Side-chain replacements in a nanobody against a Sphingobium EthD domain-containing protein

The starting design is a nanobody that sits across helices and a strand of its target, an EthD domain-containing protein from Sphingobium. All structures and binding effects here are computed predictions; none is measured.

Target: MKKMIVFLKKKKGMSFEDFRDHYENVHVPLCGERIGHLIQDFRRYYPQNLNNLYHGRPDADASYDDGTSYDAIAVYTIKSEEALAELVRIGQDVEFQRLITQDEERFCDRAATREGVADEFTGLGING

Starting design: EVQLVESGGGLVQAGGSLRLSCVASGITLGLNNIAWYRQPPGNERDWVATIWFDVIVYADSVKGRFTVSRDNAKNTLYLQMNSLEPEDTATYYCWDRRSLIWGQGTLVTVSS

Predicted structure:
Amino acid sequence: MKKMIVFLKKKKGMSFEDFRDHYENVHVPLCGERIGHLIQDFRRYYPQNLNNLYHGRPDADASYDDGTSYDAIAVYTIKSEEALAELVRIGQDVEFQRLITQDEERFCDRAATREGVADEFTGLGING
Amino acid sequence: EVQLVESGGGLVQAGGSLRLSCVASGITLGLNNIAWYRQPPGNERDWVATIWFDVIVYADSVKGRFTVSRDNAKNTLYLQMNSLEPEDTATYYCWDRRSLIWGQGTLVTVSS
Repeated sequence: MKKMIVFLKKKKGMSFEDFRDHYENVHVPLCGERIGHLIQDFRRYYPQNLNNLYHGRPDADASYDDGTSYDAIAVYTIKSEEALAELVRIGQDVEFQRLITQDEERFCDRAATREGVADEFTGLGING
Repeated sequence: EVQLVESGGGLVQAGGSLRLSCVASGITLGLNNIAWYRQPPGNERDWVATIWFDVIVYADSVKGRFTVSRDNAKNTLYLQMNSLEPEDTATYYCWDRRSLIWGQGTLVTVSS
């Protein structure tokens, strides 16, 4: 089953807490009313204390952010191929898309937010 | 700045075929979540087909006659229209769901 994945950057000048509260309490329910019955699982992760992987270099900046740092990661699973087709059809409702886009502009940086499809791998990678 | 430019429209006899192109420019958007719409003369815009990642969905009125494809290297979406009928006469637009940007449209006229 394909996973949909979204990397969100918060709106410039917005606190992290306000970003998270809006996403969880406003945006997620807004989308859920229309498409929630098509979604099997929807996980949101809010990264904290991210650091670069490096060790002991005197000239290295551990706090360097090359623009790939994100404020939230969302992963969701569509229930079936039929549900995916319906989701695509709902996405053609221009008025609905305008509604969710307007709300997105209230809490996220849409230009820096990225979405895609992901393959999921599980387990420890050992057989037996 | 995102721009969508349609081309390939023209006059064609019923039963004929046309291939429309939608070229995205300004940024590297990828052609996910892009739709074809059409507006018949004097009517509202009607949805035709959508490509969303690797999923393509068609309106019932065009299934089996129209085919969407894309060329990511050229940042171009195509609409192959076969077995055209006079009721397919319309201005055809592409629309990007993420940016909410419309193209300018390309006119298709199907004569009997």

Numbering is sequential along each chain. In the binder's CDR2 loop, Thr50, Trp52, Val55 and Val57 cover a hydrophobic patch around target Leu84 and Val88, while Phe53 reaches target Val117. Asn33 in CDR1 hydrogen-bonds to target Glu115, with which Arg97 in CDR3 forms a salt bridge. Every replacement is in the binder, made on the running best, initially this design.

1. What does glutamate in place of Asp54 do? Prediction: the candidate ranks higher and becomes the running best. Aspartate grazes target Lys2, and the longer glutamate finds no lasting partner, so contacts do not explain the gain.

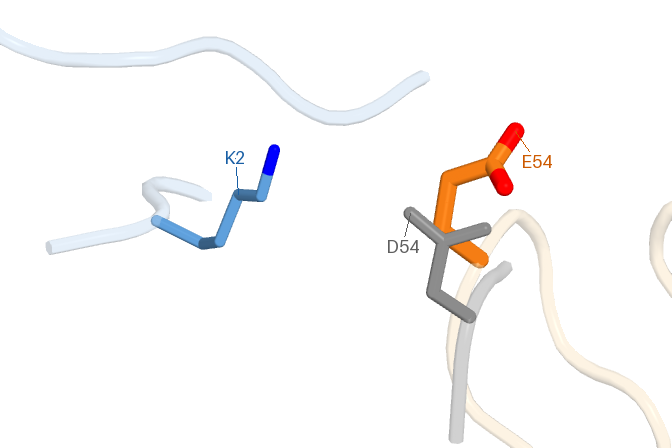
Glutamate (orange) in place of Asp54 (gray), with target Lys2 (blue). Only one of the repeated predictions is pictured each time, with dashes for its possible hydrogen bonds; the description keeps to bonds found in a majority of the models.

2. How does glutamate in place of Thr50 fare? Prediction: it is far less likely to bind, by the model. Threonine touches target Val88 and hydrogen-bonds to target Gln92, whereas the candidate cannot be placed reliably. A longer, charged side chain probably fits this partly hydrophobic spot poorly.

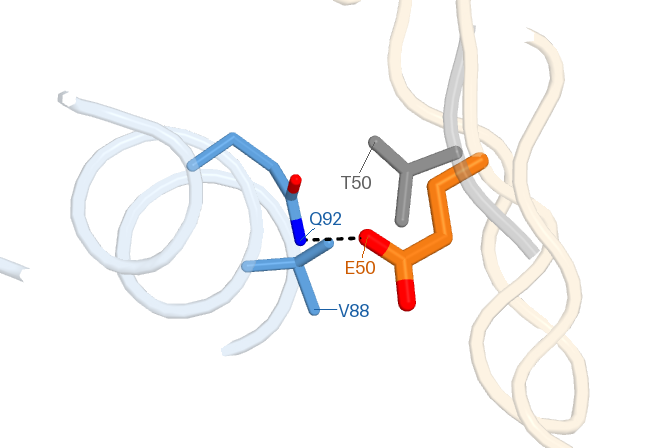
Glutamate in place of Thr50, with target Val88 and Gln92.

3. What about asparagine in place of Gly30 and phenylalanine in place of Arg97? Prediction: the pair underperforms in silico. Position 30, in CDR1, has no stable contact either way. Position 97 trades a hydrogen bond to target Gln97 for packing against target Val88 and Gln92. Binder Asn33 and Tyr37 also lose hydrogen bonds, which may contribute.

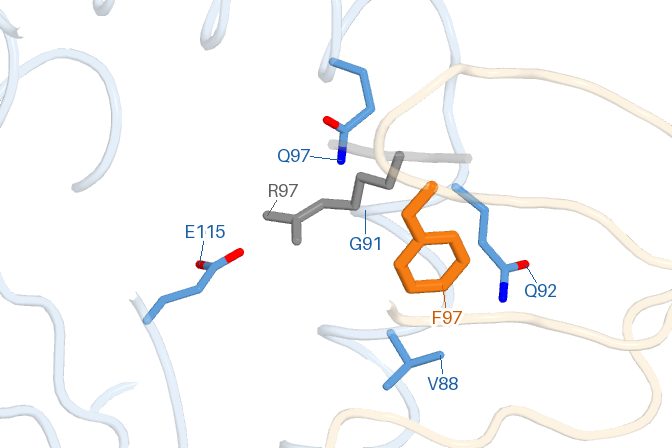
Phenylalanine in place of Arg97, with target Val88, Gln92 and Gln97.

4. What follows from aspartate in place of Thr50, with isoleucine in place of both Val57 and Leu100? Prediction: the candidate ranks far lower. The original residues touch target Val88, Gln92 and Thr101; the new arrangement is uncertain. Candidate 2 makes the acid at 50 a suspect, though it is not isolated here.

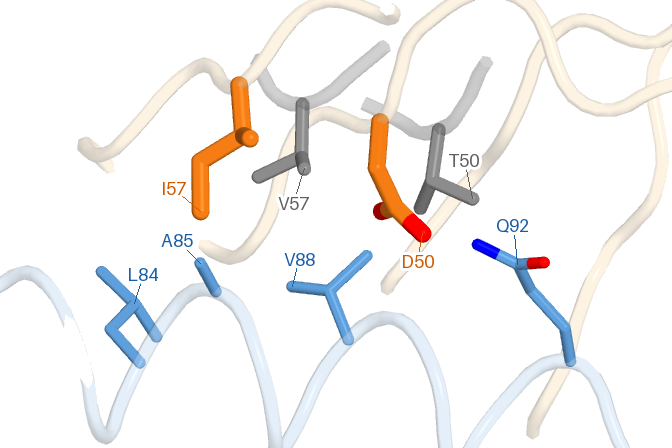
Isoleucine in place of Val57 and aspartate in place of Thr50, with target Val88 and Gln92.

5. How do arginine in place of Ala59 and isoleucine in place of Leu100 fare? Prediction: they are inferior by the score. Position 59, in CDR2, stays unengaged, and position 100, in CDR3, still touches target Thr101. The cost may be indirect: binder Glu54 gains a salt bridge to target Lys2, but binder Asn33, Trp95 and Arg97 lose contacts.

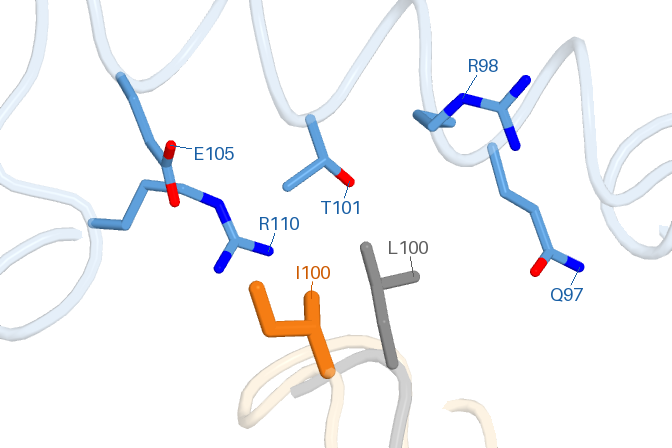
Isoleucine in place of Leu100, with target Gln97, Arg98 and Thr101.

6. What about tyrosine in place of Asn33 and tryptophan in place of Val57? Prediction: the pair outperforms the running best in silico, and both carry forward. Position 33 leaves target Glu115 to pack against target Val88 and Gly91 and hydrogen-bond to the helix backbone. Position 57 keeps target Val88 and adds Leu84. The rings plausibly cover the helix better, although binder Thr50 loses its hydrogen bond.

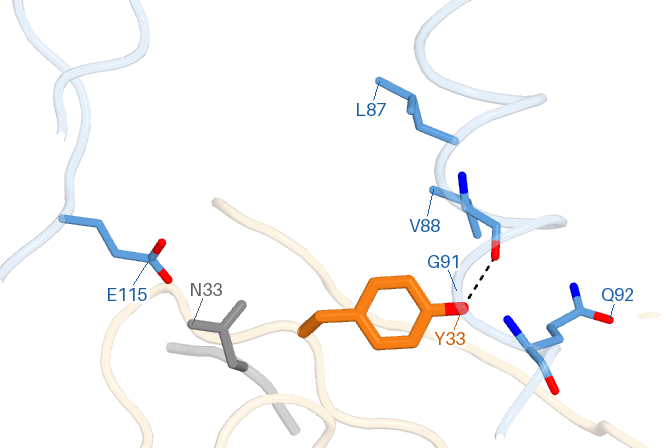
Tyrosine in place of Asn33, with target Val88, Gly91, Gln92 and Glu115.

7. What does phenylalanine in place of Arg97 do alone? Prediction: it is highly damaging. Arginine lies against target Gln97, and with phenylalanine no dependable binding arrangement emerges. In these surroundings, a rigid ring apparently cannot substitute for the flexible, charged chain.

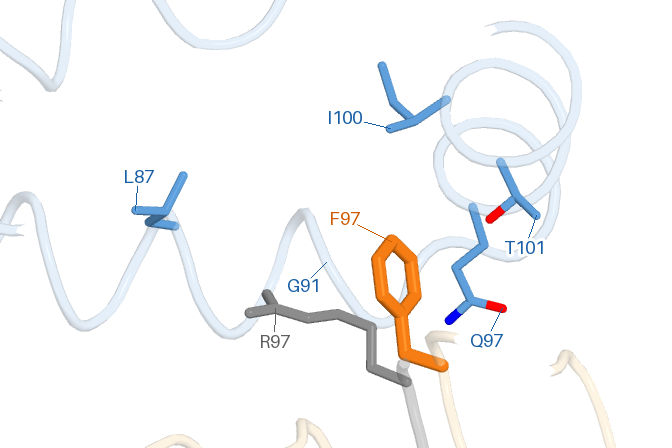
Phenylalanine in place of Arg97, with target Gly91, Gln97 and Thr101.

8. What happens with asparagine back in place of Tyr33? Prediction: the candidate is far inferior by the score. Tyrosine's packing and its hydrogen bonds to the backbone of target Val88 and Gln92 vanish, and asparagine finds no stable partner. This isolates tyrosine as important alongside binder Trp57.

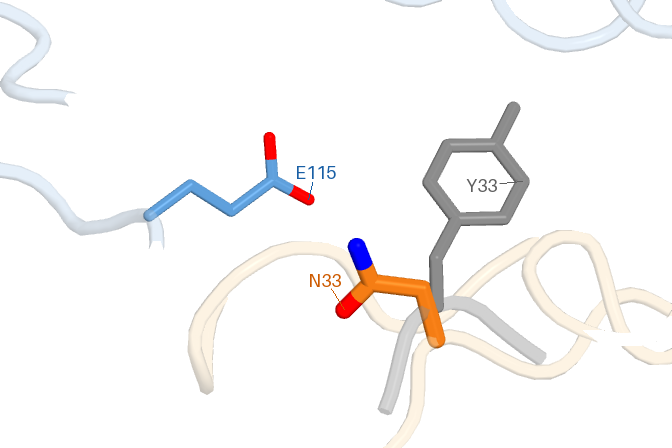
Asparagine in place of Tyr33, with target Glu115 and the old binder overlaid on the new pose.

9. What comes of asparagine in place of Gly30, tyrosine in place of Val55 and phenylalanine in place of Arg97? Prediction: the candidate is more likely to bind, by the model, and becomes the running best. Tyr55 reaches target Leu84, where valine had lost touch; position 97 moves from target Gln97 to Gly91 and Gln92; Asn30 stays unengaged. The binder shifts, its Tyr33 leaving target Val88 and Gly91 to hydrogen-bond with target Glu115, and its Thr50 regaining target Gln92. The shift may accommodate phenylalanine, but no single replacement earns the credit.

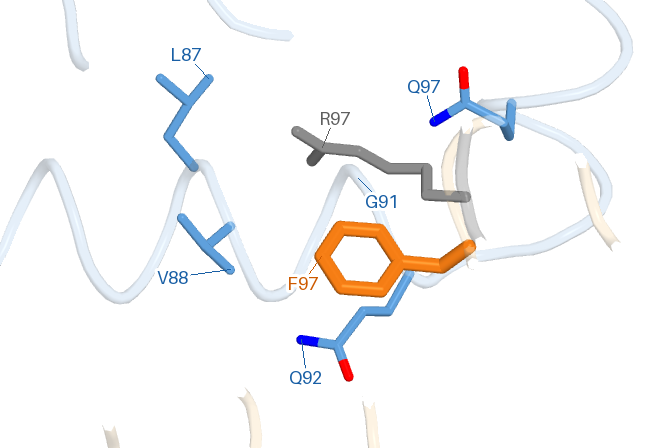
Phenylalanine in place of Arg97, with target Gly91, Gln92 and Gln97.

10. How does valine in place of both Tyr55 and Trp57 fare? Prediction: it ranks far lower. Val55 still touches target Leu84, while Val57 keeps target Ala85 and Val88 but loses Leu84. The smaller side chains probably bury less of this hydrophobic patch.

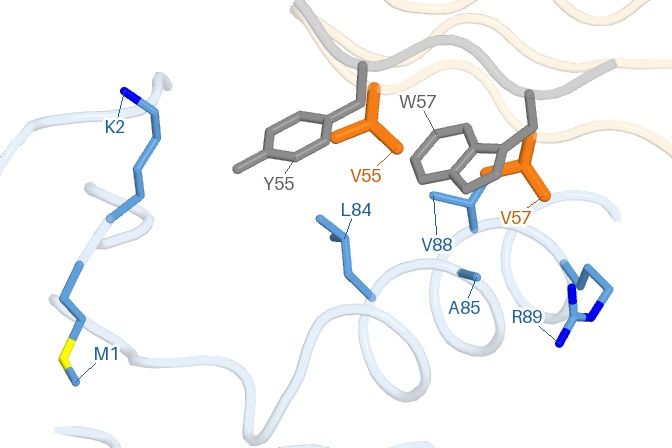
Valine in place of Tyr55 and Trp57, with target Leu84, Ala85 and Val88.

11. What about valine in place of both Tyr55 and Trp57, plus arginine in place of Phe97? Prediction: the candidate underperforms in silico. Position 57 again loses target Leu84. Position 97 exchanges target Gly91 and Gln92 for Gln97 and a salt bridge with Glu115, and the binder shifts, returning its Tyr33 to the helix. The drop is smaller than in candidate 10, suggesting that phenylalanine's value depends on one or both rings at 55 and 57.

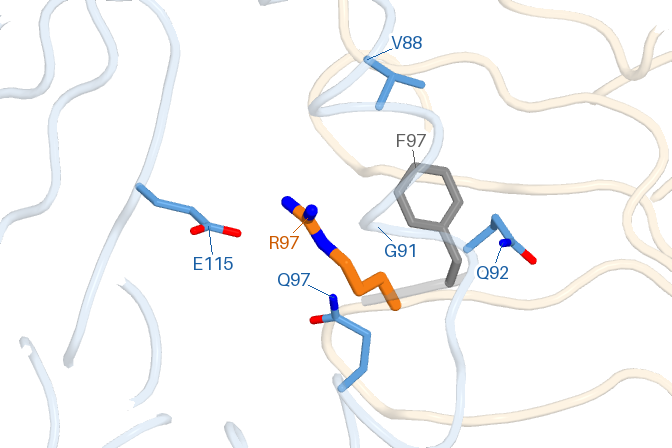
Arginine in place of Phe97, with target Gly91, Gln92, Gln97 and Glu115.

12. What follows from methionine in place of Tyr33, phenylalanine in place of Tyr55 and asparagine in place of Leu100? Prediction: binding is far less likely, by the model. The old residues contact target Glu115, Leu84 and the helix around Val94, respectively; the new complex is too uncertain to interpret. Losing either hydroxyl or leucine's nonpolar surface could matter.

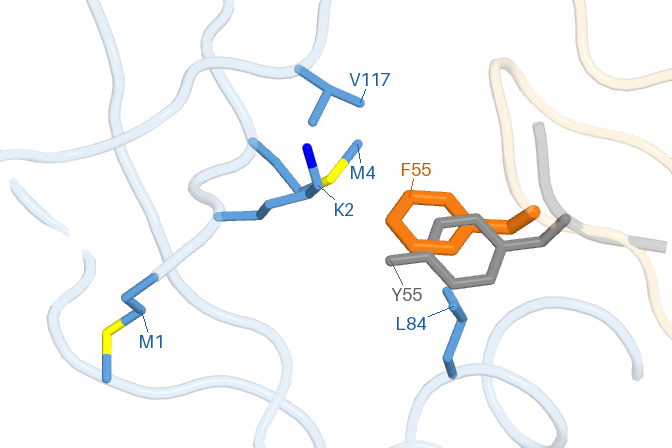
Phenylalanine in place of Tyr55, with target Met4, Leu84 and Val117.

13. How do isoleucine in place of Trp52, aspartate in place of Glu54 and leucine in place of Trp95 fare? Prediction: together they are severely damaging. Trp52 spans target Met4, Leu84, Val88 and Val117, Glu54 now pairs with target Lys2, and Trp95 rests on target Gln92 and Val94. The candidate has no reliable placement, perhaps because smaller side chains leave gaps.

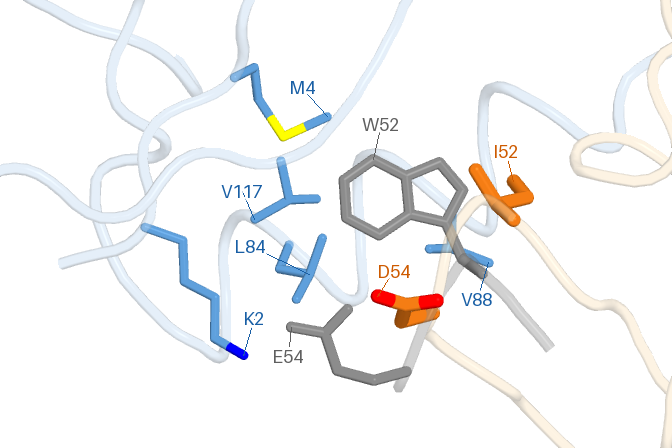
Isoleucine in place of Trp52 and aspartate in place of Glu54, with target Lys2, Met4, Leu84 and Val88.

14. What about asparagine in place of Tyr33 and aspartate in place of Glu54? Prediction: the candidate ranks lower. Tyrosine's hydrogen bond to target Glu115 gives way to a glancing contact, and the salt bridge to target Lys2 disappears. Both replacements seem short of reach.

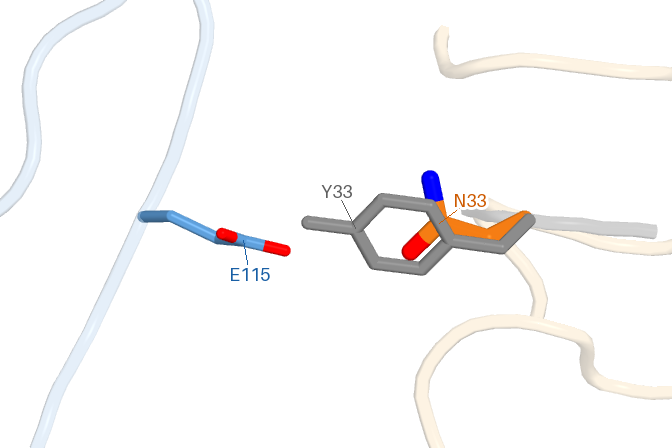
Asparagine in place of Tyr33, with target Glu115.

15. What comes of glycine in place of Tyr33 and tyrosine in place of Phe53? Prediction: the pair greatly underperforms in silico. Glycine has no side chain to reach target Glu115, and position 53 keeps target Val117 but loses Gly116. Binder Glu54 also loses its salt bridge. Either replacement could be responsible.

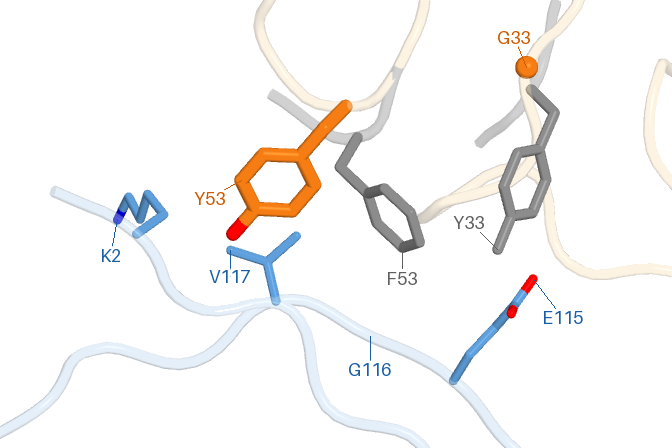
Tyrosine in place of Phe53 and glycine in place of Tyr33, with target Glu115, Gly116 and Val117.

16. How do lysine in place of Tyr33 and methionine in place of Trp57 fare? Prediction: they are far inferior by the score. Lysine swaps the hydrogen bond to target Glu115 for a salt bridge, while methionine holds target Leu84 but loses Ala85 and Val88. The charge pair apparently cannot offset contacts lost here and elsewhere.

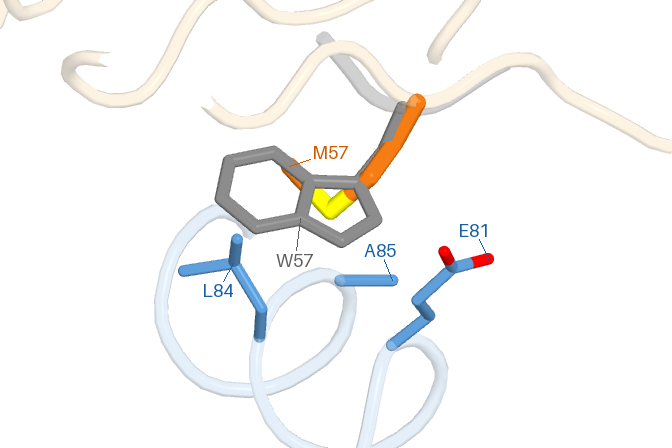
Methionine in place of Trp57, with target Glu81, Leu84 and Ala85 and the old binder overlaid on the new pose.

17. What about valine in place of Trp52 and asparagine in place of Arg98? Prediction: the candidate ranks far lower. Trp52 bridges the target's helix and strands, while binder Arg98 hydrogen-bonds to target Gln97 and forms salt bridges with target Glu104 and Glu115. The new contacts cannot be assigned confidently; lost bulk, lost charge or both may explain the drop.

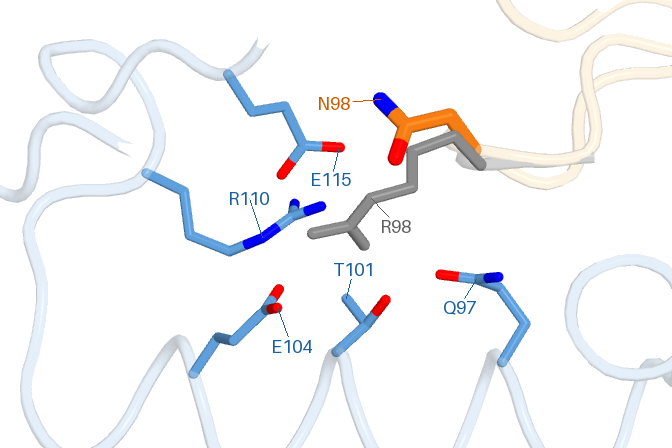
Asparagine in place of Arg98, overlaid on the earlier pose, with target Gln97, Glu104, Arg110 and Glu115.

Candidate 9 is the overall best. It ranks far higher than the start, has a confidently predicted interface, and carries Asn30, Tyr33, Glu54, Tyr55, Trp57 and Phe97.

Final design: EVQLVESGGGLVQAGGSLRLSCVASGITLNLNYIAWYRQPPGNERDWVATIWFEYIWYADSVKGRFTVSRDNAKNTLYLQMNSLEPEDTATYYCWDFRSLIWGQGTLVTVSS

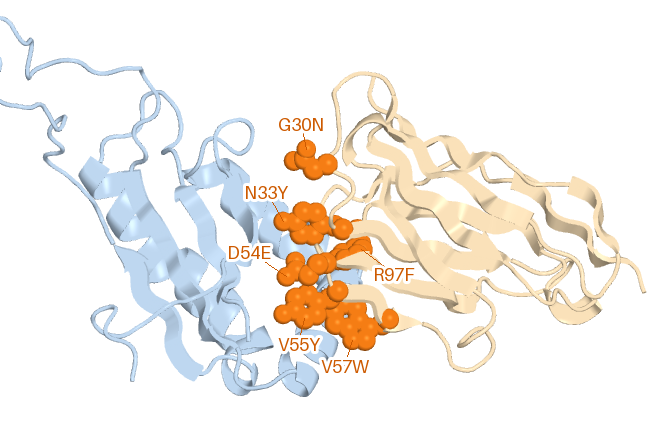
The final complex, with the target pale blue, the binder pale orange and changed side chains as orange spheres.

The predictions favor large aromatics at binder positions 52, 55 and 57 over target Leu84 and Val88, with binder Phe53 on the strand and Trp95 and Leu100 near target Val94. For polar contacts, they favor binder Tyr33 reaching target Glu115, a small, neutral Thr50 beside target Gln92, Glu54 near target Lys2, and Arg98 between target Glu104 and Glu115, despite nearby target Arg110. Binder Phe97 is favored only in combination, and much of the other evidence also comes from grouped replacements. The predictions argue against acids at 50, removing tyrosine from 33, and shrinking the aromatic cover.